Shaping a nanobody against zebrafish Lrrc39

A binding site made of loops rich in charged and polar side chains poses a hard chemical problem. These groups are comfortable in water, and a binder that covers them must replace the hydrogen bonds they lose, with little hydrophobic surface to help pay the cost. The site here, on leucine-rich repeat-containing protein 39 (Lrrc39) from Danio rerio, was of this kind.

Target sequence: MTGVTVCCGTVNSIKALWETRIKKTKDDLKKEKEQKDRRAVGRLTGAWEDRIILAKLKEKIVTEEGRVILRIEKEEWKTLPPALVQLSQIQEWQLHRIGLQRIPRFISSFQSLIVLDLSRNSVTEIPKEIGKLTRLRELLLSYNRVSYVPEELGCCENLEKLELAMNRDLDELPTQLSNLKKLSHLDLSMNQFTTIPDCVVNLPSLEWLDMGSNILETLPDNIHRMEKLHTLWLPRNELEYLPDNISRMKSLDTLVLSKNKLRDIPPLMEGMSNLRFVNFRDNPLTYDVTLPDLNEDVEEEENDREMFGREFMNFYIQEARKRGSQNFTSVLNVMLEGVSETA

Starting nanobody (VHH): EVQVVESGGGLVQPGGSLRLSCAASGFTFSRYSYAMAWYRQAPGNQHERVAIITSGGSTNYPDSVKGRFTISRDNAKNTGYLQMNSLKSEDTAVYYCAARYWGEGYRSEYDYWGQGTQVTVSS

Computed backbone of the complex, before any changes:
């Protein structure tokens, strides 16, 4: 998981291995029992089987704050039985760590569905029938195996939150995603995106975007079209520079750029008055600068101020401007001395 | 142990073509979730990523090589390729292949680099 690694010496590594083996053995025994139980039920008529499984599903329904919720956790359900359609009034699916492999096509029967939370499963595919869920507000599929998002997701006109973190082969999105007029929260972290897709830049209501731990090398020049974006997480990418137009993102409050390959900070970012939190830590910035002493006003550790915050950003820009005059002279000298090697 | 080996470099005239190969071997864990990338470094310059192909097959190129370079992969052989067409003198550099591994839930630190292969474009 992001940010939580096994920070172990030998003892912690051995413990984690044993816990994994114990869990795997327990899960295997549970699977064997469930298969045996299914075979026993299979000796009954199909109508009787449907009544039995439906009774089991009804036991998983809870009502909280006026919402009818199907809640299943840590119990193996690789597939969901068609009998579930008889409970189509359900408003939320909360199905975590159940080993679910597919979202059933009969999902379209759940017209009251507002929240579809399938986090931490084995889902490989979002069916096109997802587009029939016009009341859906949240689709949570983080920690799955989704490698493709169907264009029909753009038909979920009320979708406000989409989470697809840690779908490790996911590297593109359909252009129709920009049709999501209400989408305000998008988590695409821990995937294989090489760029921010145009459809994401064109989302009219997006306020929060996480694309951390991808393989981004550049940001789009038209990034300023994201007029409502206030939080942008981009840590652990390969960004080498920021486009000048980032300074036109007037709503941007939080910008995390740690662990990238940034060499410089665009000078126009000095004018970003709403930018409160900006993190440049672990970037190979060209100039090594240290903030002036603030002991008279504020007592903080120097590490807390290093490569972080507007104060650092503005000071760096000012120092780069001063040294840029010297740097321009040096570049001119190199050009004059090595004209045949300019590329 | 994971190993990455480049081949196919050499001397070529401007406008010519070369095809570089990158063989990755020694995977002992999930091998199907990795990206392959090509970097280059000319003397006095920084490393520049010139191509990447994801495990899903998506590709990306910087403007300096877009339209001239094509990355591809053969998953059965764990081999990536860089087809370089319309070569210019500015493309002269040592070219490095890297394999970026994506394990279950963890980012690897873990870029596996080859030793590099020289590409020289001169008339």
């Amino acid at each position: 998981m992001t940010g939580v690694t096994v920070c172990c010496g030998t003892v912690n590594s051995i413990k984690a291995l044993w816990e994994t083996r114990i869990k795997k053995t327990k899960d295997d025994l549970k699977k064997e029992k469930e298969q045996k139980d299914r075979r026993a039920v299979g000796r009954l008529t199909g109508a009787w089987e449907d009544r039995i499984i439906l009774a089991k599903l009804k036991e998983k329904i809870v009502t909280e704050e006026g919402r009818v919720i199907l809640r299943i956790e840590k119990e193996e359900w690789k597939t969901l039985p068609p009998a579930l359609v008889q409970l189509s009034q359900i408003q939320e699916w909360q199905l975590h760590r159940i080993g679910l492999q597919r979202i059933p096509r009969f999902i379209s029967s759940f017209q009251s569905l507002i929240v579809l939370d399938l986090s931490r499963n084995s889902v490989t595919e979002i069916p096109k029938e997802i587009g029939k869920l016009t009341r859906l507000r949240e689709l949570l599929l983080s920690y799955n195996r989704v490698s493709y998002v169907p264009e029909e997701l753009g038909c979920c006109e009320n979708l406000e939150k989409l989470e697809l973190a840690m779908n490790r082969d996911l590297d593109e999105l359909p252009t129709q995603l920009s049709n999501l007029k209400k989408l305000s929260h998008l988590d695409l972290s821990m995937n294989q995106f090489t760029t921010i897709p145009d459809c994401v830049v064109n989302l009219p209501s997006l306020e929060w975007l996480d694309m951390g731990s991808n393989i981004l090398e550049t940001l789009p020049d038209n990034i300023h079209r994201m007029e409502k974006l206030h939080t942008l997480w981009l840590p652990r990418n390969e960004l080498e520079y920021l486009p000048d137009n980032i300074s036109r993102m007037k709503s941007l409050d939080t910008l995390v750029l740690s662990k990238n390959k940034l060499r410089d900070i665009p000078p126009l970012m000095e004018g970003m008055s709403n930018l409160r939190f900006v993190n440049f830590r672990d970037n190979p910035l060209t100039y090594d600068v240290t903030l002036p002493d603030l002991n008279e006003d504020v007592e903080e550790e120097e590490n807390d101020r290093e490569m972080f915050g507007r104060e650092f950003m503005n000071f760096y820009i000012q120092e780069a401007r001063k040294r840029g005059s010297q740097n321009f002279t040096s570049v001119l000298n190199v050009m004059l001395e090595g004209v045949s090697e300019t590329a | 142990e994971v190993q990455v080996v480049e081949s196919g470099g050499g001397l070529v005239q401007p406008g010519g073509s070369l095809r570089l190969s990158c063989a990755a071997s020694g995977f002992t864990f999930s091998r199907y979730s990795y990206a392959m990338a090509w970097y280059r470094q000319a003397p006095g310059n920084q490393h520049e990523r010139v191509a990447i192909i994801t495990s899903g097959g998506s590709t990306n190129y910087p403007d300096s090589v877009k339209g001239r370079f094509t990355i591809s992969r053969d998953n059965a052989k764990n081999t990536g390729y860089l087809q370089m067409n319309s070569l210019k003198s500015e493309d002269t550099a040592v070219y490095y292949c890297a394999a970026r591994y994506w394990g279950e839930g963890y980012r690897s630190e873990y870029d596996y680099w080859g030793q590099g292969t020289q590409v020289t474009v001169s008339s």

All structures and outcomes were computed predictions, and none was checked by experiment. Numbering runs sequentially along each chain, with no antibody scheme. Each mutant was built from the running best nanobody, initially the starting design, and compared with it.

The first mutant changed A to T at position 35 in CDR1 and S to P at position 108 in CDR3, which was predicted to be highly detrimental to binding. A35 had just grazed target Q192 and I215, while S108 had no lasting contact. The mutant could not be placed on the target with confidence. Branched threonine may have been too bulky there, though it was not tested alone.

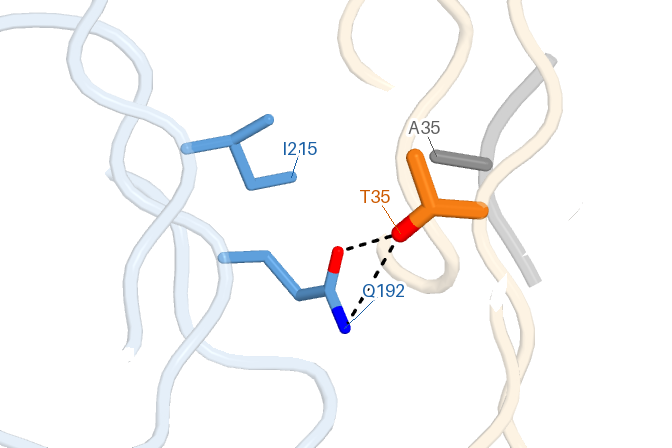
A to T at position 35, with the old side chain gray, the new one orange, and target Q192 and I215 blue. Each close-up shows one of several predicted models, with close polar atoms joined by dashes; only those that persist from model to model count as bonds in the text.

Relative to the running best, S to P at position 108 with E to D at position 109 was expected to bind about the same. Neither original residue had held the target steadily. P108 now brushed target S213, and D109 formed a salt bridge with target R236. That bridge may only have repaid the cost of taking its charges out of water, and the pair was not kept.

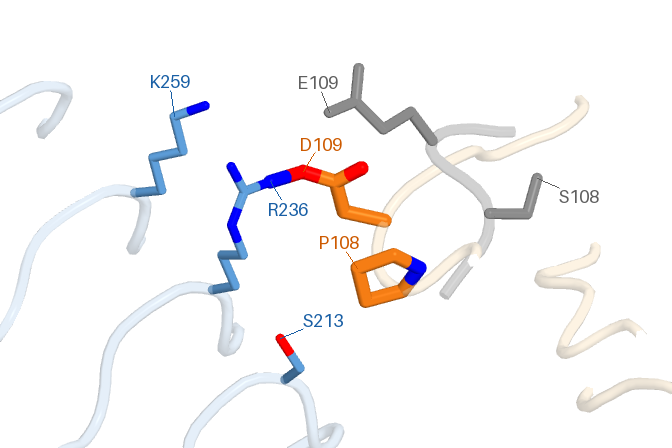
E to D at position 109 and S to P at position 108 near target S213, R236 and K259, with the old binder overlaid on the new pose.

Y to F at position 101 plus S to P at position 108, set against the running best, gave a tie in predicted binding. Neither CDR3 position engaged the target consistently before or after, so the tyrosine hydroxyl apparently had no interface role to lose. The starting design stayed.

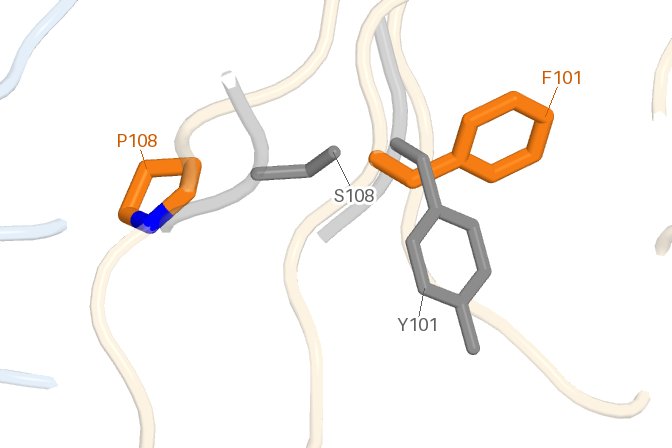
S to P at position 108 and Y to F at position 101, overlaid on the new pose, with no target residue nearby.

Applied to this binder, S to N at position 33 with S to P at position 108 was predicted to harm binding severely. S33 in CDR1 had rested against target R168 and hydrogen-bonded to target D169, and the mutant had no reliable placement. Since the proline had been tolerated in other pairings, the longer asparagine was the likelier cause.

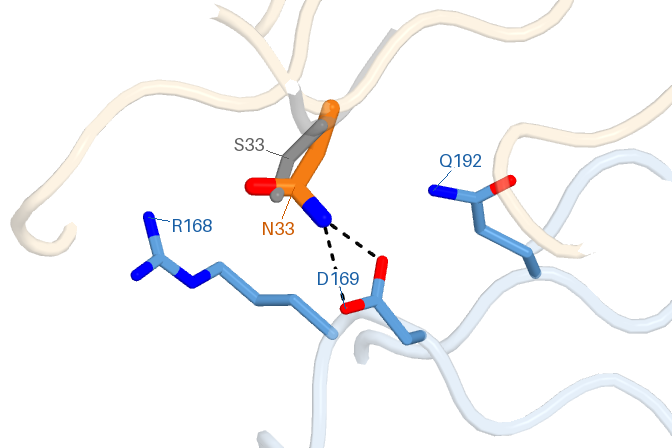
S to N at position 33, with target R168, D169 and Q192.

Compared with the running best, I to V at position 52 with S to P at position 108 was predicted to bind better. In CDR2, I52 had leaned on target I215, whereas valine, one carbon smaller, settled against target T194. P108 stayed out of steady contact. Valine may have let the loop sit more comfortably, although proline could have helped by stiffening CDR3. Both were carried forward.

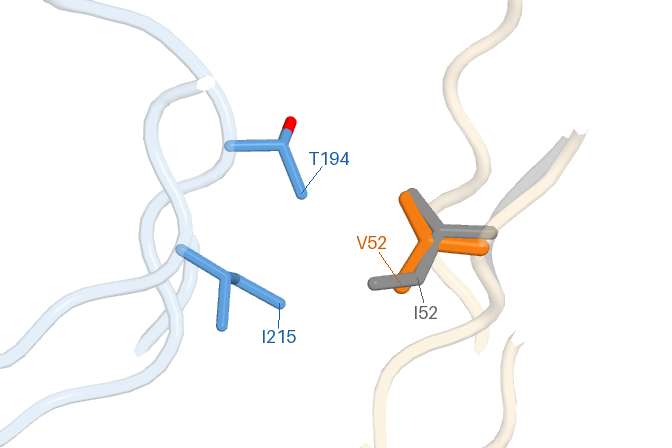
I to V at position 52, with target T194 and I215.

For V to I at position 52 plus N to K at position 60, the predicted advantage lay heavily with the running best. V52 and N60 had both lain against target T194, and no trustworthy complex emerged once they changed. Enlarging two side chains that shared one threonine may have crowded that patch.

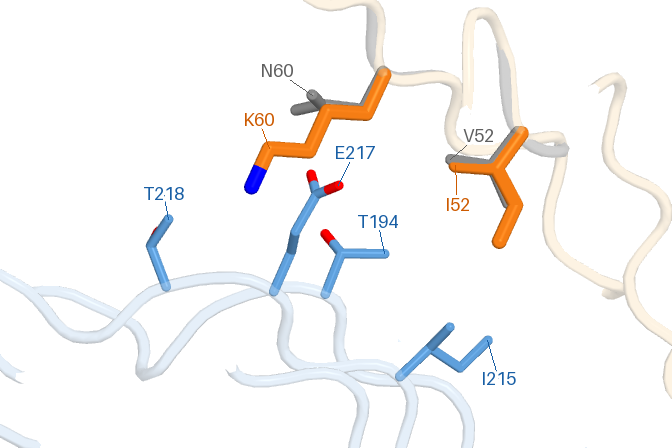
N to K at position 60 and V to I at position 52, overlaid on the new pose, with target T194, I215, E217 and T218.

V to I at position 52 with G to M at position 103 was predicted to be detrimental to binding. Isoleucine reached both target T194 and I215, while methionine in CDR3 only skimmed target M166 and R168, as glycine had. Touching more of the target did not mean a better fit, and the mutant was dropped.

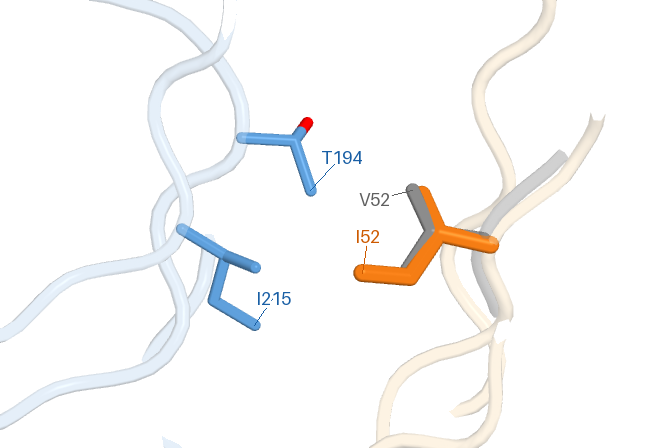
V to I at position 52, beside target T194 and I215.

Relative to the running best, V to I at position 52 with G to Y at position 103 was expected to bind worse. I52 again met target T194 and I215, and the tyrosine only grazed target R168. Binder R107 gained a contact with target M190, evidently too little to compensate, so the running best stood.

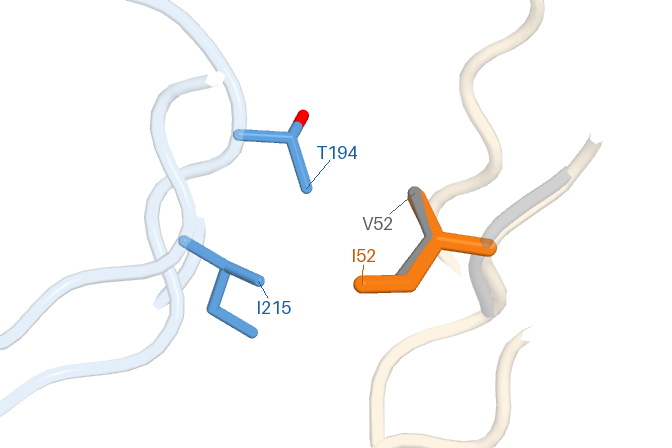
V to I at position 52, overlaid on the new pose, with target T194 and I215.

V to I at position 52 plus Y to F at position 110 left the advantage in predicted binding with the running best. Y110 in CDR3 had pressed against target E238 and hydrogen-bonded to it, and phenylalanine, lacking the hydroxyl, kept neither contact. That loss was a plausible cost, but so was I52, again spanning target T194 and I215.

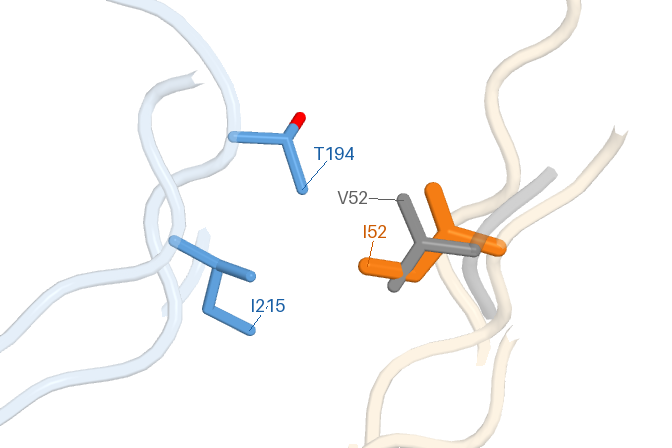
V to I at position 52, near target T194 and I215.

Applied together, Y to G at position 32 and P to K at position 62 were predicted to benefit binding. Position 32 in CDR1 had no stable contact either way. In the framework, P62 had scarcely reached target E217, whereas K62 formed salt bridges with target E217 and E240. A flexible positive side chain between two carboxylates offered the clearest explanation, though it was not isolated. Both substitutions were kept.

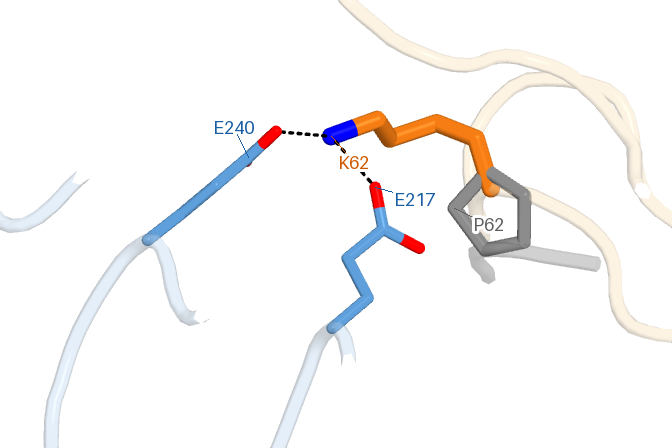
P to K at position 62, with target E217 and E240.

Against this running best, Y to G at position 106 with R to Y at position 107 was predicted to bind better. R107 had held its positive charge near target R236, and the neutral tyrosine lay against that arginine instead. G106 lightly met target M166 and M190, where Y106 had made no regular contact. Relief of repulsion likely helped, perhaps with added loop flexibility, and both were carried forward.

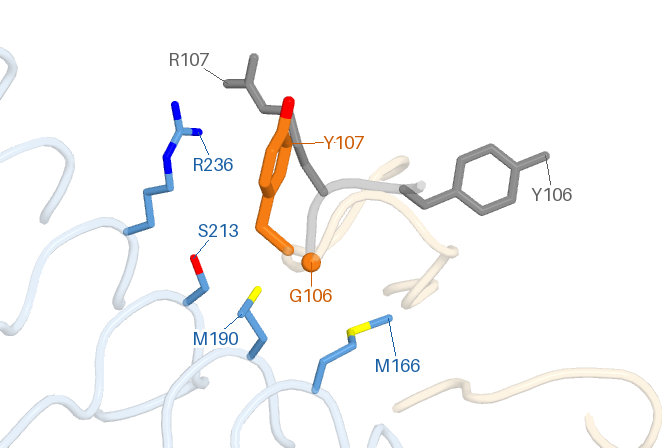
R to Y at position 107 and Y to G at position 106, with target M166, M190, S213 and R236.

G to K at position 56 plus G to S at position 103 tied with the running best in predicted binding. G56 in CDR2 had only brushed target D171. Lysine formed salt bridges with target D171 and E172, hydrogen-bonded to the backbone of target S147, and lay along target Y148 and D169. S103 remained peripheral, while binder E104 gained a salt bridge with target R145. However, binder V52, T54 and S58 lost packing contacts, possibly cancelling the gains. The pair was not kept.

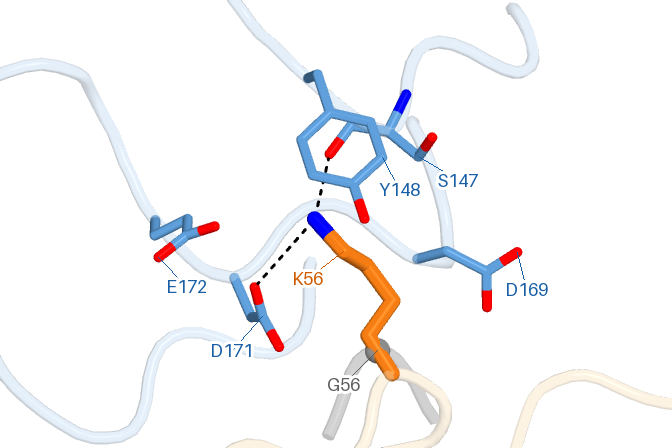
G to K at position 56, with target S147, Y148, D169, D171 and E172.

Applied alone, G to K at position 56 was predicted to be neutral for binding. Lysine again reached the backbone of target S147 and paired with target D171, and binder S33 gained hydrogen bonds. Binder S58 no longer rested against target D171, suggesting that lysine partly displaced an existing contact. The running best was unchanged.

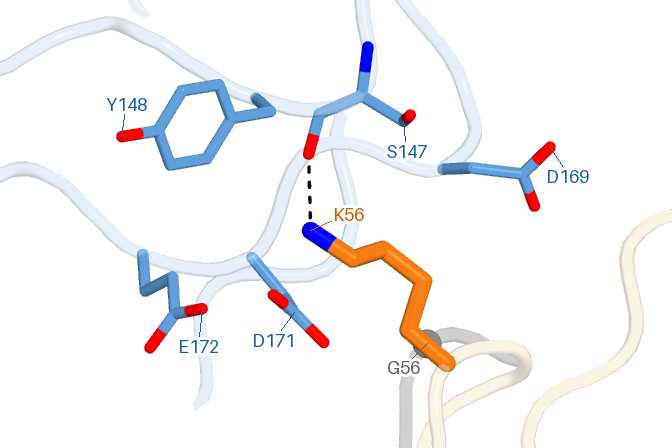
G to K at position 56, among target S147, Y148, D169, D171 and E172.

Relative to the running best, G to S at position 103 alone was expected to bind about the same. Serine hydrogen-bonded to target E19 and, through its backbone, to target R168, while binder E104 paired with target K26. Among the losses were the salt bridge from binder R100 to target E238 and the hydrogen bond from binder W102 to the backbone of target N191. This looked like an even exchange, and glycine stayed.

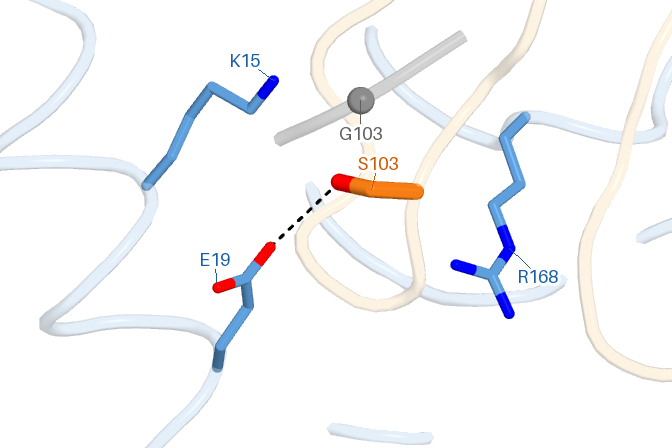
G to S at position 103, overlaid on the new pose, with target K15, E19 and R168.

With R to S at position 31 and G to K at position 56, the advantage in predicted binding went to the mutant. K56 bridged to target D171 and E172 and bonded to the backbone of target S147, again at the expense of packing by binder S58. Because lysine alone had tied, the gain appeared to need S31, by itself or in combination. Position 31 in CDR1 had no steady partner before or after, so the contacts did not explain why. Both were kept.

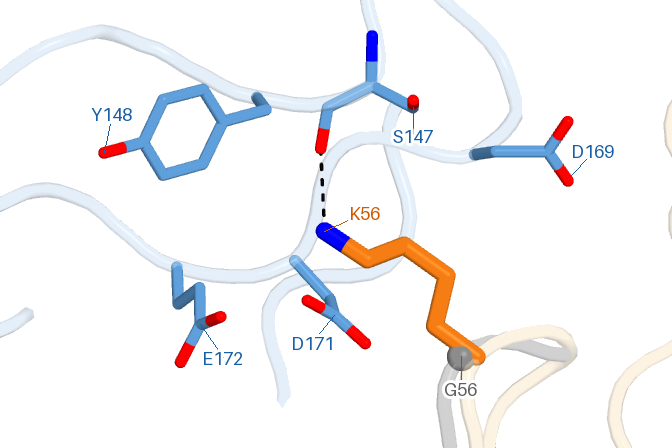
G to K at position 56, overlaid on the new pose, with target S147, Y148, D169, D171 and E172.

V to I at position 52 with G to Y at position 105 was predicted to be slightly detrimental to binding. Position 52 traded target T194 for target I215, and position 105 in CDR3 found no lasting contact either way. The small loss fitted a preference for valine, and neither substitution was retained.

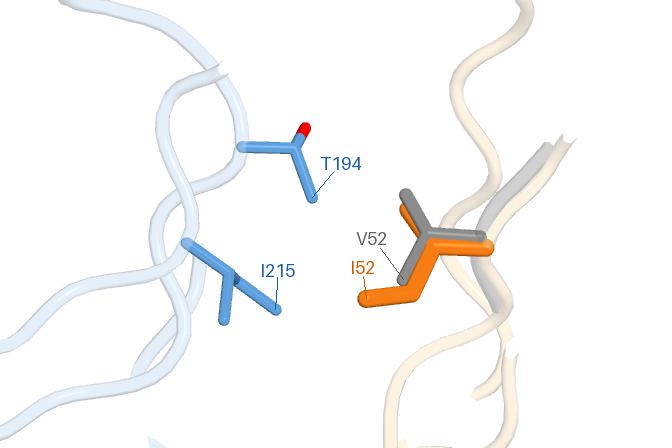
V to I at position 52, alongside target T194 and I215.

Compared with the running best, a mutant combining N to W at position 60, W to I at position 102 and Y to N at position 107 was predicted to bind worse. W102 had covered target R168, N191, Q192 and I215 and hydrogen-bonded to the backbone of that asparagine. Isoleucine reached target M166 and M190 but gave up that bond and the contacts with target Q192 and I215. W60 added target E217, and N107 bonded to target R236, which Y107 by then no longer held steadily. Binder R100 also lost its salt bridge with target E238. Removing the indole at 102 was a plausible but unisolated cause, and the mutant was dropped.

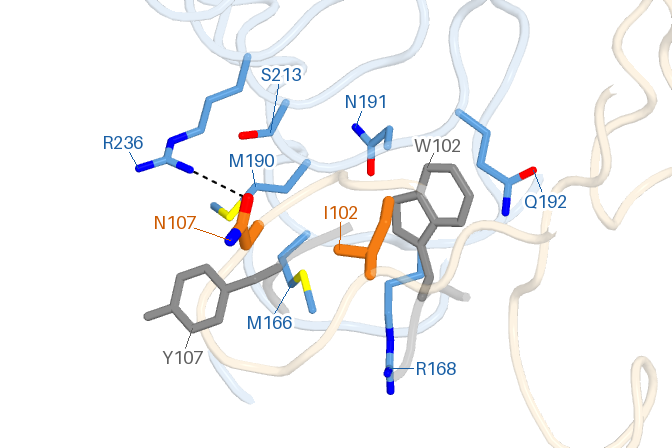
W to I at position 102 and Y to N at position 107, with target M166, R168, M190, N191, Q192, S213 and R236.

The overall best design carried S31, G32, V52, K56, K62, G106, Y107 and P108. It was predicted to bind far better than the start, with a confidently modelled interface.

Final sequence: EVQVVESGGGLVQPGGSLRLSCAASGFTFSSGSYAMAWYRQAPGNQHERVAVITSKGSTNYKDSVKGRFTISRDNAKNTGYLQMNSLKSEDTAVYYCAARYWGEGGYPEYDYWGQGTQVTVSS

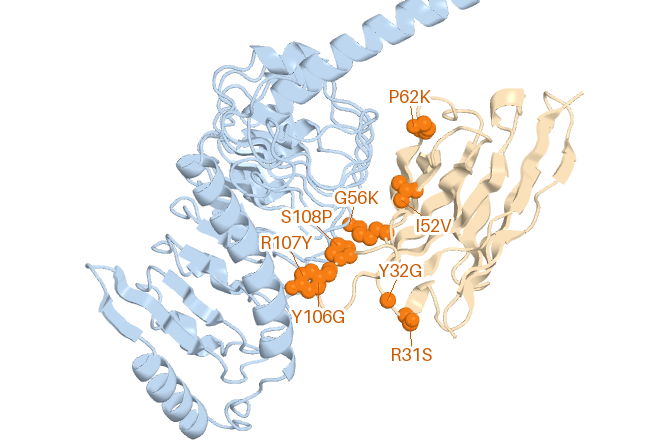
The final complex, with the target pale blue, the binder pale orange, and side chains that differ from the start as orange spheres.

The predictions favored a binder that met the target's carboxylates with hydrogen bond donors and well-placed positive charges. Small hydroxyl side chains at binder positions 33, 54, 55 and 58 served target D169 and D171. Binder Y39, R49 and R100 engaged target E238, K62 reached target E217 and E240, and W102 supplied a broad aromatic face. K56 suited target D171 and E172, but brought a predicted gain only alongside S31. Near target R236, neutral Y107 paired with G106 was preferred to the original arginine and tyrosine.

Compact residues, V52 and N60, were favored against target T194. Every return to isoleucine at 52 fared worse, though always with another substitution. With the same caveat, the predictions argued against enlarging positions 33, 35 and 60, adding bulk at 103, or removing the indole at 102 or the hydroxyl at 110. They also gave little reward for new polar contacts that displaced existing ones.